User: The target is the OB domain-containing protein from Candidatus Lokiarchaeota.

Target sequence: MSNHYAKQRIVKEITNDDERIQVTGYIKNRIDNENIMLDDKTGEVKVKLIKIDDFNFKENDLINVIGDLELQSNGEKVINADIIQDMNKLNFEYYQKLYKLKKEFDK

Starting minibinder: SDELFEEMIEIIKDMLKEAGVDDDIVDIIIRALREGKPEVVEPLFEEFGDGDVLGFLIRLFLDMIMDSEDDS

Predicted starting complex, target first:
Amino acid sequence: MSNHYAKQRIVKEITNDDERIQVTGYIKNRIDNENIMLDDKTGEVKVKLIKIDDFNFKENDLINVIGDLELQSNGEKVINADIIQDMNKLNFEYYQKLYKLKKEFDK
Amino acid sequence: SDELFEEMIEIIKDMLKEAGVDDDIVDIIIRALREGKPEVVEPLFEEFGDGDVLGFLIRLFLDMIMDSEDDS
């Protein structure tokens, strides 16, 4: 129920007006115990893990991150994640193509 | 355009088949998506293994369609 309302985004399209979003991308690296950097091939975004009980993912895993967009005082956009989904079986190339087609469809 | 919509449908079909979904079930899913009845499909995904990817794909496709249909 709650994840049905999160707007699907690619990193380069995230705006200051976004509230609850989801982003699918690769874990680039672990920043520290509570933060990762996510790279979806359009950009990188920091993801907070403070609400995640069992973070069992590694660098280069493909995940979908669902959470609330936070704007930090320095202007940085960060996703405060409350749901992480395993997307390693997702064909990321098809996902990217589908996203592009949707943008053309909406024009 | 109908052409772009049909191309998106074909990609979704291919992604479902790669996830191991039988052709008959793919057809049911696609028909339910075209008719805007995602609740018909949700119980099927609980039976067919990788629910995160399948649930993600269905939600993604519906989100794409409902945004373009001036949904409030």
């Amino acid at each position: 129920m709650s994840n049905h309302y999160a707007k699907q985004r690619i990193v380069k399209e995230i705006t200051n007006d976004d509230e609850r979003i989801q982003v699918t991308g690769y874990i680039k690296n672990r920043i520290d115990n509570e933060n990762i950097m996510l790279d979806d091939k359009t950009g990188e975004v920091k993801v907070k893990l403070i609400k995640i009980d069992d973070f069992n993912f590694k660098e280069n895993d493909l995940i979908n991150v669902i959470g609330d967009l936070e704007l930090q005082s320095n202007g940085e956009k960060v996703i405060n994640a409350d749901i992480i989904q395993d997307m390693n079986k997702l064909n990321f190339e098809y996902y990217q193509k589908l996203y592009k087609l949707k943008k053309e469809f909406d024009k | 355009s109908d052409e772009l919509f049909e191309e998106m449908i074909e990609i979704i079909k291919d992604m479902l088949k790669e996830a191991g979904v039988d052709d008959d079930i793919v057809d049911i899913i696609i028909r339910a998506l075209r008719e805007g009845k995602p609740e018909v499909v949700e119980p099927l995904f609980e039976e067919f293994g990788d629910g995160d990817v399948l649930g993600f794909l269905i939600r993604l496709f519906l989100d794409m369609i409902m945004d373009s249909e001036d949904d409030s």

Reply: All structures and outcomes here come from computed predictions, not from measurements.

User: Binder Leu4 rests on target Glu104 and Phe105, Glu7 meets Leu101, and Leu60 grazes Tyr95 and Leu98. Briefly: Leu4Asn + Glu7Met + Leu60Met and binding?

Reply: It is predicted to impair it greatly. Asn4 and Met7 touch target Leu101, and Met60 reaches Tyr95, Leu98 and Tyr99. Binder positions 4 and 5 both lose target Phe105, so uncovering that ring may be costly.

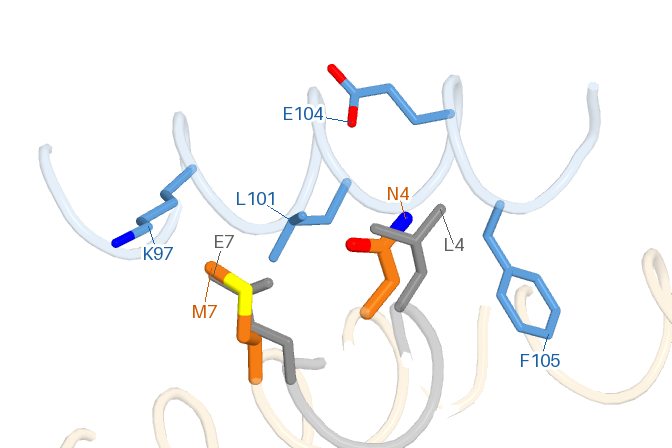
Leu4Asn and Glu7Met near target Leu101 and Phe105, with old side chains gray, new ones orange and target residues blue. These views use one predicted model apiece and draw its polar contacts as dashes; the text counts only contacts that most of the models share.

User: Binder Met8 contacts target Leu98, Leu101, Lys102 and Phe105; Arg59 skims Gln22, Ile66 and Gln85; Asp63 has no steady partner. What is your verdict on Met8Val + Arg59Lys + Asp63Lys?

Reply: Very unfavourable; predicted binding drops sharply, and no reliable arrangement emerges. Short, branched valine may not fill methionine's space, though any of the three could contribute.

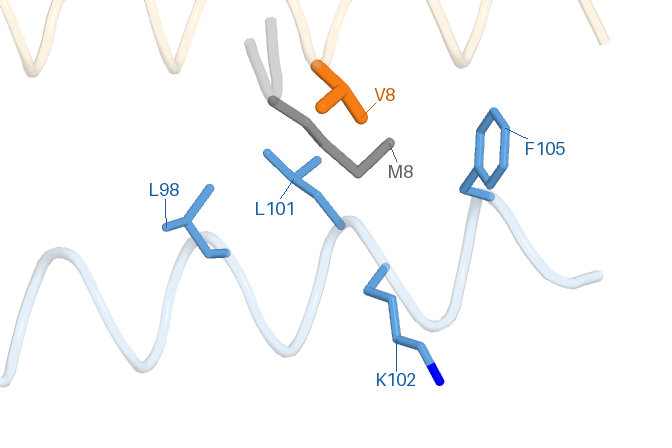
Met8Val near target Leu98, Leu101, Lys102 and Phe105.

User: Binder Ile65 has no lasting target contact. Is Ile65Val affinity-enhancing, affinity-reducing or affinity-neutral?

Reply: Affinity-reducing, in the prediction. Valine makes no contact either, so the interface offers no explanation; the binder's own packing may suffer.

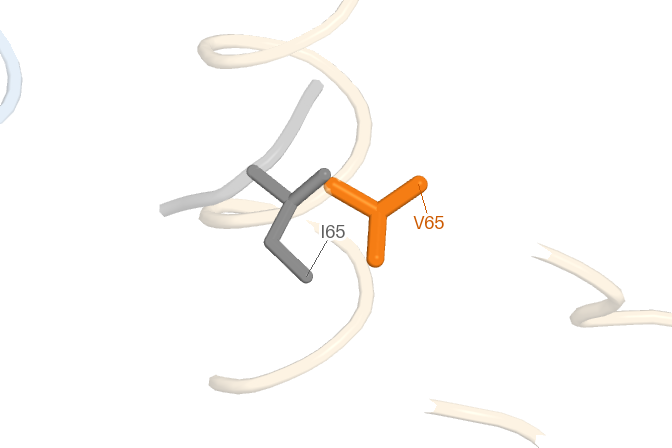
Ile65Val, with no target residue close enough to draw.

User: Binder Leu4 and Arg59 sit as before, and Met64 leans on target Lys102. Could Leu4Met + Arg59Lys + Met64Val give a tighter hold?

Reply: No, a looser hold is predicted. Met4 keeps leucine's partners, but Lys59 no longer brushes target Gln22 and Val64 hardly reaches Lys102. These small losses may add up.

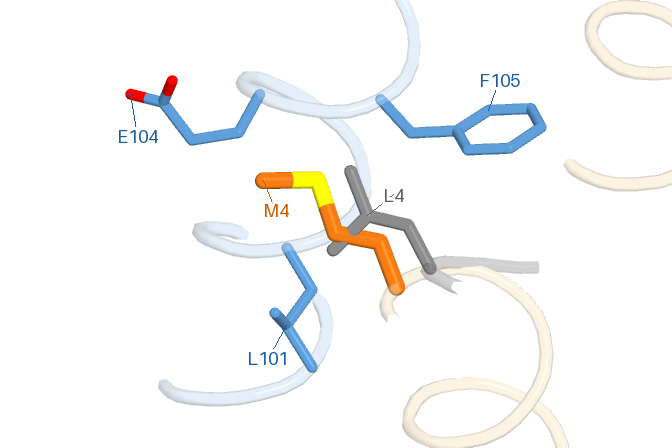
Leu4Met near target Leu101, Glu104 and Phe105.

User: Binder Asp27, in helix 2, lacks a steady target partner. What does Asp27Ala do to complex formation?

Reply: It is predicted to leave it essentially unaffected. Alanine also stays clear of the target, and the charge seems dispensable.

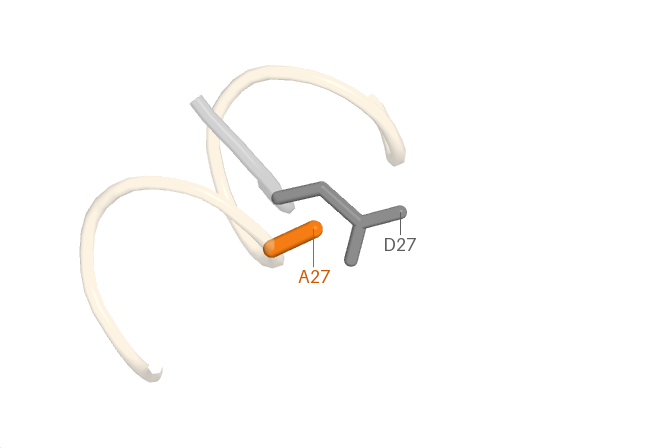
Asp27Ala, with no target residue near enough to show.

User: Binder Phe56 touches target Gln8, Asn64, Met87, Leu90 and Tyr95, while Glu7 meets Leu101 and Leu60 grazes Tyr95 and Leu98. Is Glu7Trp + Phe56Leu + Leu60Met stronger or weaker than the best design so far?

Reply: Much weaker, by prediction, with no trustworthy placement. Losing the broad ring or adding bulky tryptophan could disturb the fit, but their effects cannot be separated.

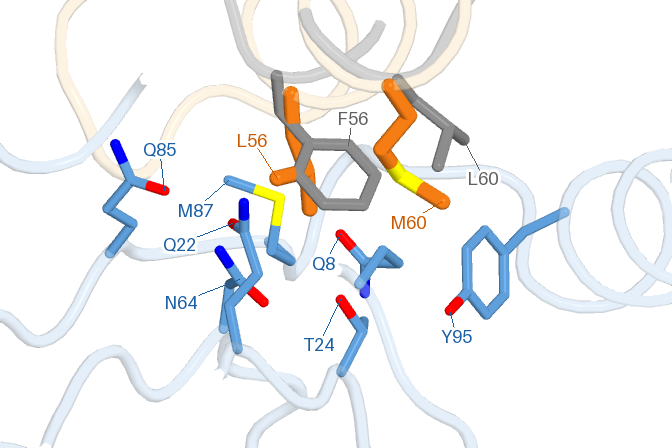
Phe56Leu and Leu60Met laid onto the earlier pose, near target Gln8, Asn64, Met87 and Tyr95.

User: Binder Met15 nestles against target Leu90, Tyr94 and Tyr95. Briefly: Met15Phe and binding?

Reply: It severely impairs predicted binding, leaving the complex uncertain. This lone replacement suggests that being hydrophobic is not enough: a rigid ring probably cannot fit where flexible methionine does.

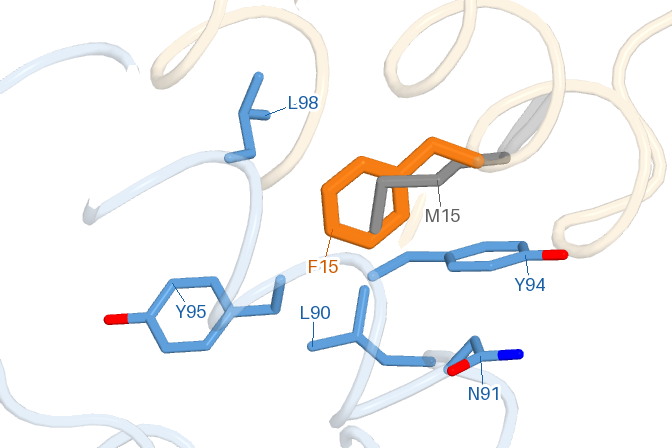
Met15Phe near target Leu90, Tyr94 and Tyr95.

User: Binder Ser1 brushes target Phe105, Phe56 has its contacts around Met87, and Asp67 forms a salt bridge with Lys102. Your verdict on Ser1Asp + Phe56Val + Asp67Gln?

Reply: Neutral; predicted binding is about flat, though the binder shifts. Asp1 still brushes target Phe105, Val56 meets Gln85, and Gln67 makes a backbone hydrogen bond with Lys102. Binder Leu60 and Phe61 take up target Met87 and Leu90 as Val53 lets go, perhaps compensating for the missing ring. The starting design stays.

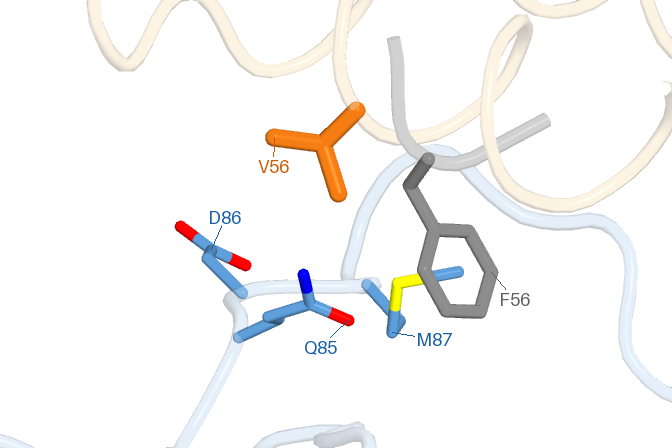
Phe56Val near target Gln85, Asp86 and Met87, with the old binder laid onto the new pose.

User: Binder Asp50, in a loop, has no steady partner; Arg59 and Leu60 touch the target only lightly. How would you categorise Asp50Leu + Arg59Ser + Leu60Lys?

Reply: As strongly affinity-reducing in the model. Leu50 and Ser59 lack partners, and Lys60 meets target Gln8. Binder Phe5, Ile12 and Val53 lose target Phe105, Leu98 and Met87, respectively. A positive charge at this hydrophobic patch may unsettle both contacting helices.

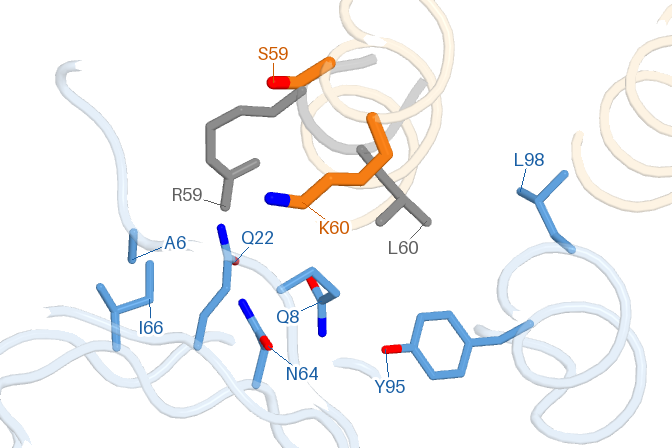
Arg59Ser and Leu60Lys near target Gln8, Gln22, Tyr95 and Leu98.

User: Binder Asp52 skims target Asp86 and Met87, with Asp50 and Leu60 as before. Could Asp50Thr + Asp52His + Leu60Ile tighten the hold?

Reply: No, the modelled hold loosens. Thr50 gains a backbone hydrogen bond with target Gln85, and Ile60 settles against Tyr95 and Leu98, while His52 loses contact. These changes do not clearly explain the decline.

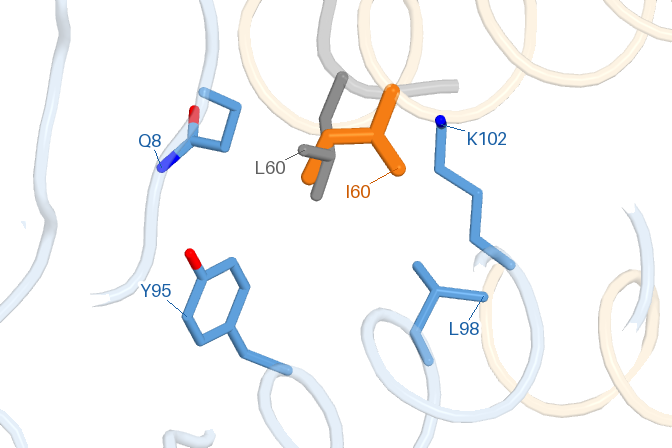
Leu60Ile near target Gln8, Tyr95, Leu98 and Killer-free Lys102.

User: Binder Asp52 makes those light contacts near the start of helix 4. How does Asp52Pro alone affect complex formation?

Reply: It is predicted to be disfavoured, although proline sits against target Asp86. Aspartate may stabilise the helix's first turn or offer polar interactions that proline cannot.

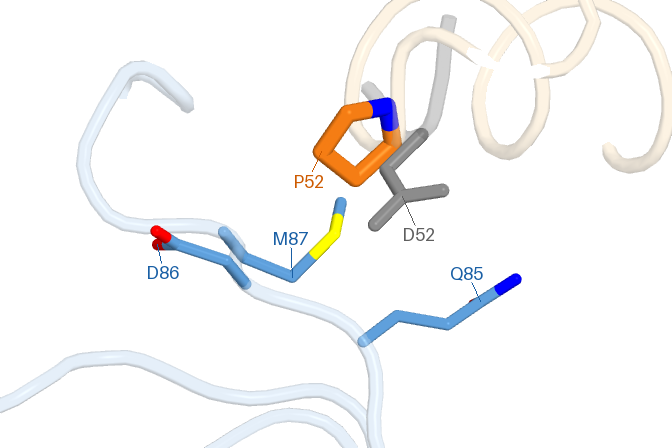
Asp52Pro near target Gln85, Asp86 and Met87.

User: Binder Asp14 lies against target Tyr94, Phe56 around Met87, and Met64 against Lys102. Is Asp14Ala + Phe56Leu + Met64Val stronger or weaker?

Reply: Weaker, as predicted. Ala14 keeps target Tyr94 and Val64 touches Lys102 and Phe105, but Leu56 retains only Met87 and Tyr95. Binder Leu57 loses target Leu90, and Asp67 its salt bridge. Gains elsewhere apparently fail to compensate.

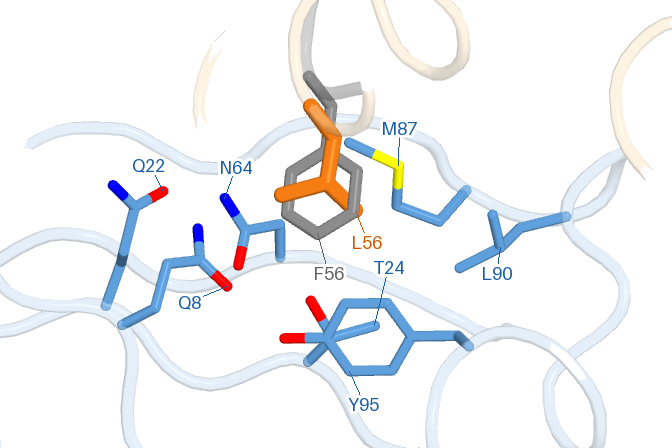
Phe56Leu near target Gln8, Asn64, Met87, Leu90 and Tyr95.

User: Binder Met8 spans target Leu98 to Phe105, Val53 contacts Met87, Lys89 and Leu90, and Arg59 is peripheral. Briefly: Met8Arg + Val53Thr + Arg59Val?

Reply: Predicted binding is badly impaired, with no dependable pose. Arginine would put a positive charge among leucines and beside target Lys102, while threonine adds polarity to another greasy contact. Either could hurt.

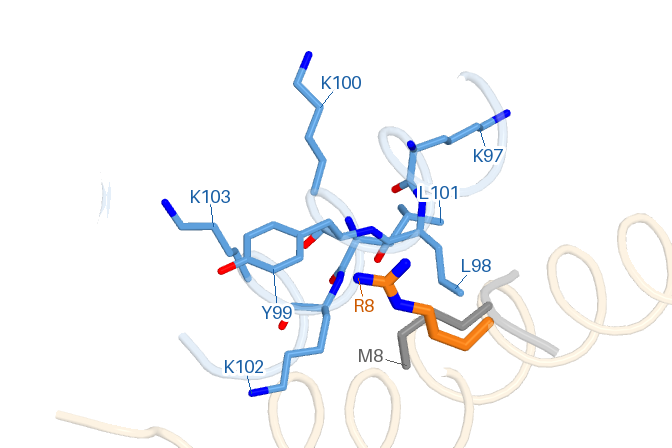
Met8Arg laid onto the earlier pose, near target Leu98, Leu101 and Lys102.

User: Binder Ile11 touches target Tyr94 and Lys97, Arg59 skims the strands, and Asp67 pairs with Lys102. Your verdict on Ile11Leu + Arg59Glu + Asp67Arg?

Reply: Favourable; predicted binding goes up, making this the best design so far. Leu11 keeps both partners and adds target Leu98. Glu59 brushes Ser2 and His4, and Arg67 trades the salt bridge for a glancing contact with Asp106. Leucine's shape may fit better, though no replacement is isolated.

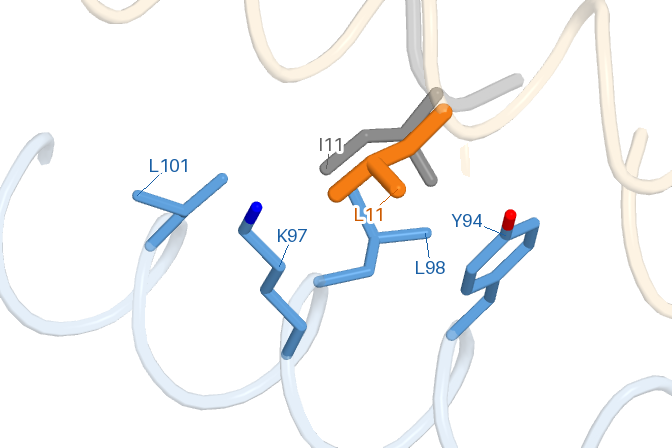
Ile11Leu near target Tyr94, Lys97, Leu98 and Leu101.

User: On that design, binder Met15 sits by target Leu90, Tyr94 and Tyr95, Leu57 touches Leu90, and Gly51 has no steady partner. How would you categorise Met15Glu + Gly51Lys + Leu57Asn?

Reply: Heavily affinity-reducing in the prediction, with no credible docking. Two hydrophobic neighbours of target Leu90 become polar, and burying them would probably cost too much.

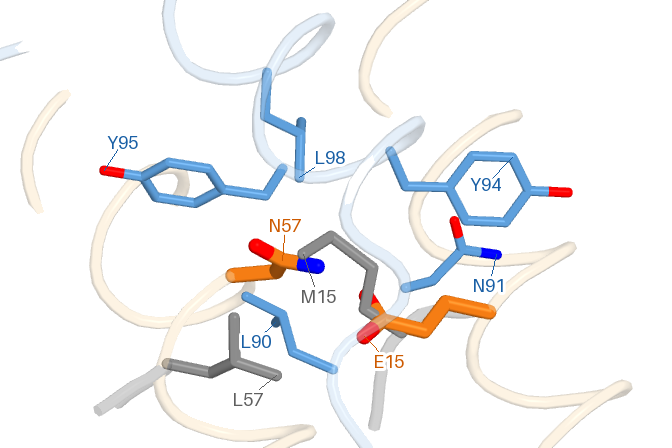
Met15Glu and Leu57Asn near target Leu90, Tyr94 and Tyr95.

User: Binder Asp71, at the end of helix 4, makes no steady target contact. Could Asp71Arg tighten the hold?

Reply: Yes, a tighter hold is predicted, and it is carried forward. Arg71 lies against target Asp106 and hydrogen-bonds to the backbone of Phe105 and Asp106. Binder Arg67 gains a salt bridge with Asp106, and Leu4 reaches Leu101. A long, positive side chain seems to suit this acidic helix end.

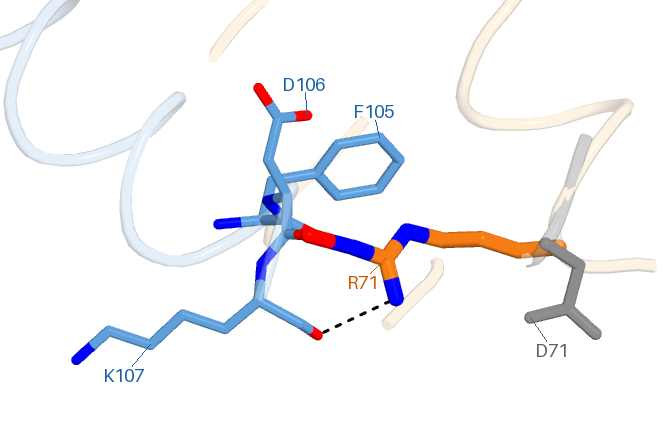
Asp71Arg near target Phe105, Asp106 and Lys107.

User: Binder Arg67 now pairs with target Asp106, close to the like-charged Lys102; Ile12 touches Leu98, and Val26 has no steady partner. What does Ile12Leu + Val26Ile + Arg67Ser do to complex formation?

Reply: It is predicted to be disfavoured. None of the new residues holds a contact, and binder Leu4 and Met15 lose target Leu101 and Leu90. Giving up both the salt bridge and hydrophobic packing is the likely cost.

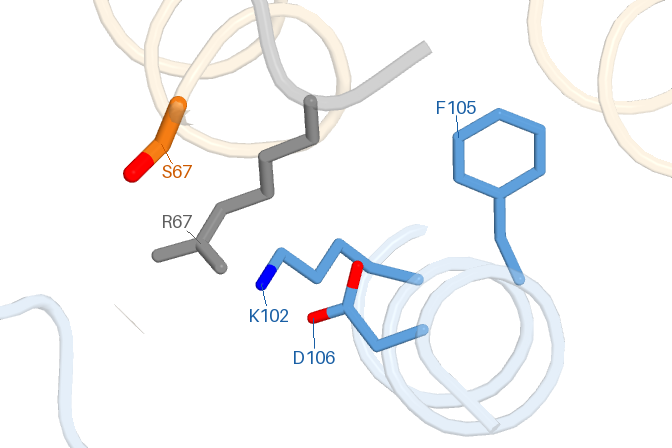
Arg67Ser near target Lys102, Phe105 and Asp106.

User: Binder Leu4 and Met8 both cover target Leu101 and Phe105, and Leu60 now rests on Leu98 and Lys102. Is Leu4Asn + Met8Arg + Leu60Asn stronger or weaker than the best design so far?

Reply: Far weaker in the prediction, which cannot place it reliably. Three nonpolar side chains become polar or charged, probably leaving the target helix without a matching surface.

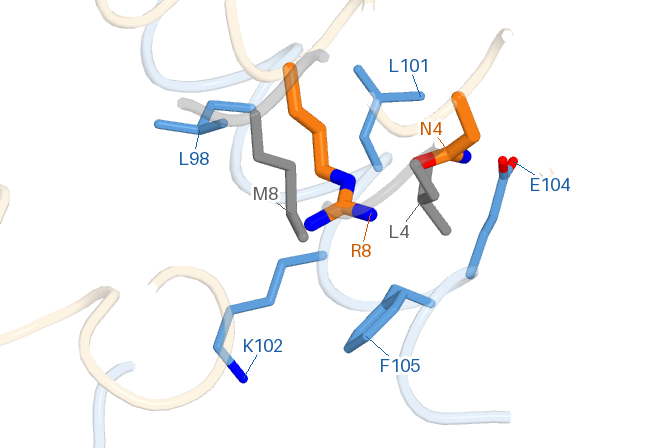
Met8Arg and Leu4Asn near target Leu98, Leu101, Lys102 and Phe105.

User: Binder Leu60 contacts target Leu98 and Lys102, Met64 meets Lys102, and Ser68 touches Phe105. Briefly: Leu60Gln + Met64Val + Ser68Tyr?

Reply: It improves predicted binding and is kept. Gln60 hydrogen-bonds to target Gln8 and Lys102 while retaining Leu98, Tyr68 lies against Phe105, and Val64 makes only faint contacts. Binder Glu7 gains a salt bridge with target Lys97, though some helix 1 packing is lost. Glutamine's reach and tyrosine's ring may both help; Met64Val also appeared in weaker variants.

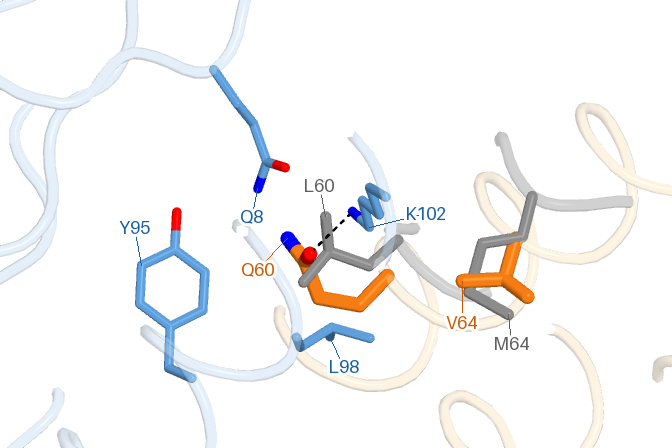
Leu60Gln and Met64Val near target Gln8, Tyr95, Leu98 and Lys102.

User: Which design is best overall, and what does this target want?

Reply: That last variant, with a confidently modelled interface and far better predicted binding than the start: SDELFEEMIELIKDMLKEAGVDDDIVDIIIRALREGKPEVVEPLFEEFGDGDVLGFLIEQFLDVIMRYEDRS

It carries Ile11Leu + Arg59Glu + Leu60Gln + Met64Val + Asp67Arg + Ser68Tyr + Asp71Arg.

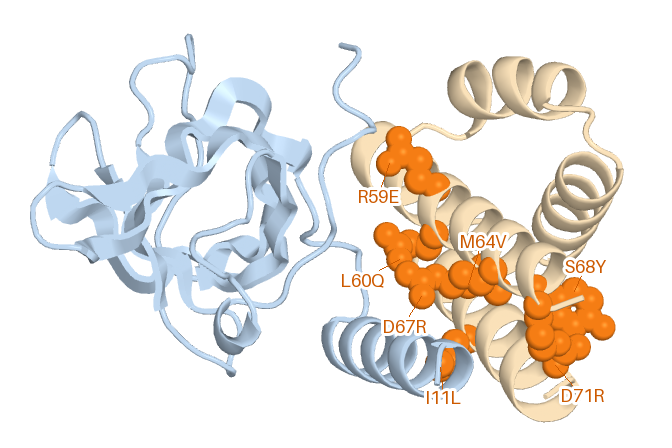
The final complex, with the target pale blue, the binder pale orange and side chains that differ from the start as orange spheres.

The predictions favour hydrophobic side chains on binder helix 1 (Leu4, Met8, Leu11, Ile12 and Met15) against the target helix from Tyr94 to Phe105. On helix 4, binder Val53, Phe56 and Leu57 cover the patch around target Met87 and Leu90, although a shifted pose tolerates valine at 56.

Around this core, they favour polar side chains with matching partners: binder Glu7 for target Lys97, Glu18 for Asn91, Gln60 for Gln8 and Lys102, and Asp63 for Lys102. At the target helix's end, binder Arg67 pairs with Asp106 and joins Tyr68 and Arg71 around Phe105. Of the retained replacements, only Asp71Arg shows a predicted benefit on its own.

They disfavour phenylalanine at binder position 15, proline at 52 and valine at 65. Less certainly, since those variants carry several replacements, they argue against shortening Met8 or putting charged or polar groups at 4, 8, 15, 53 and 57.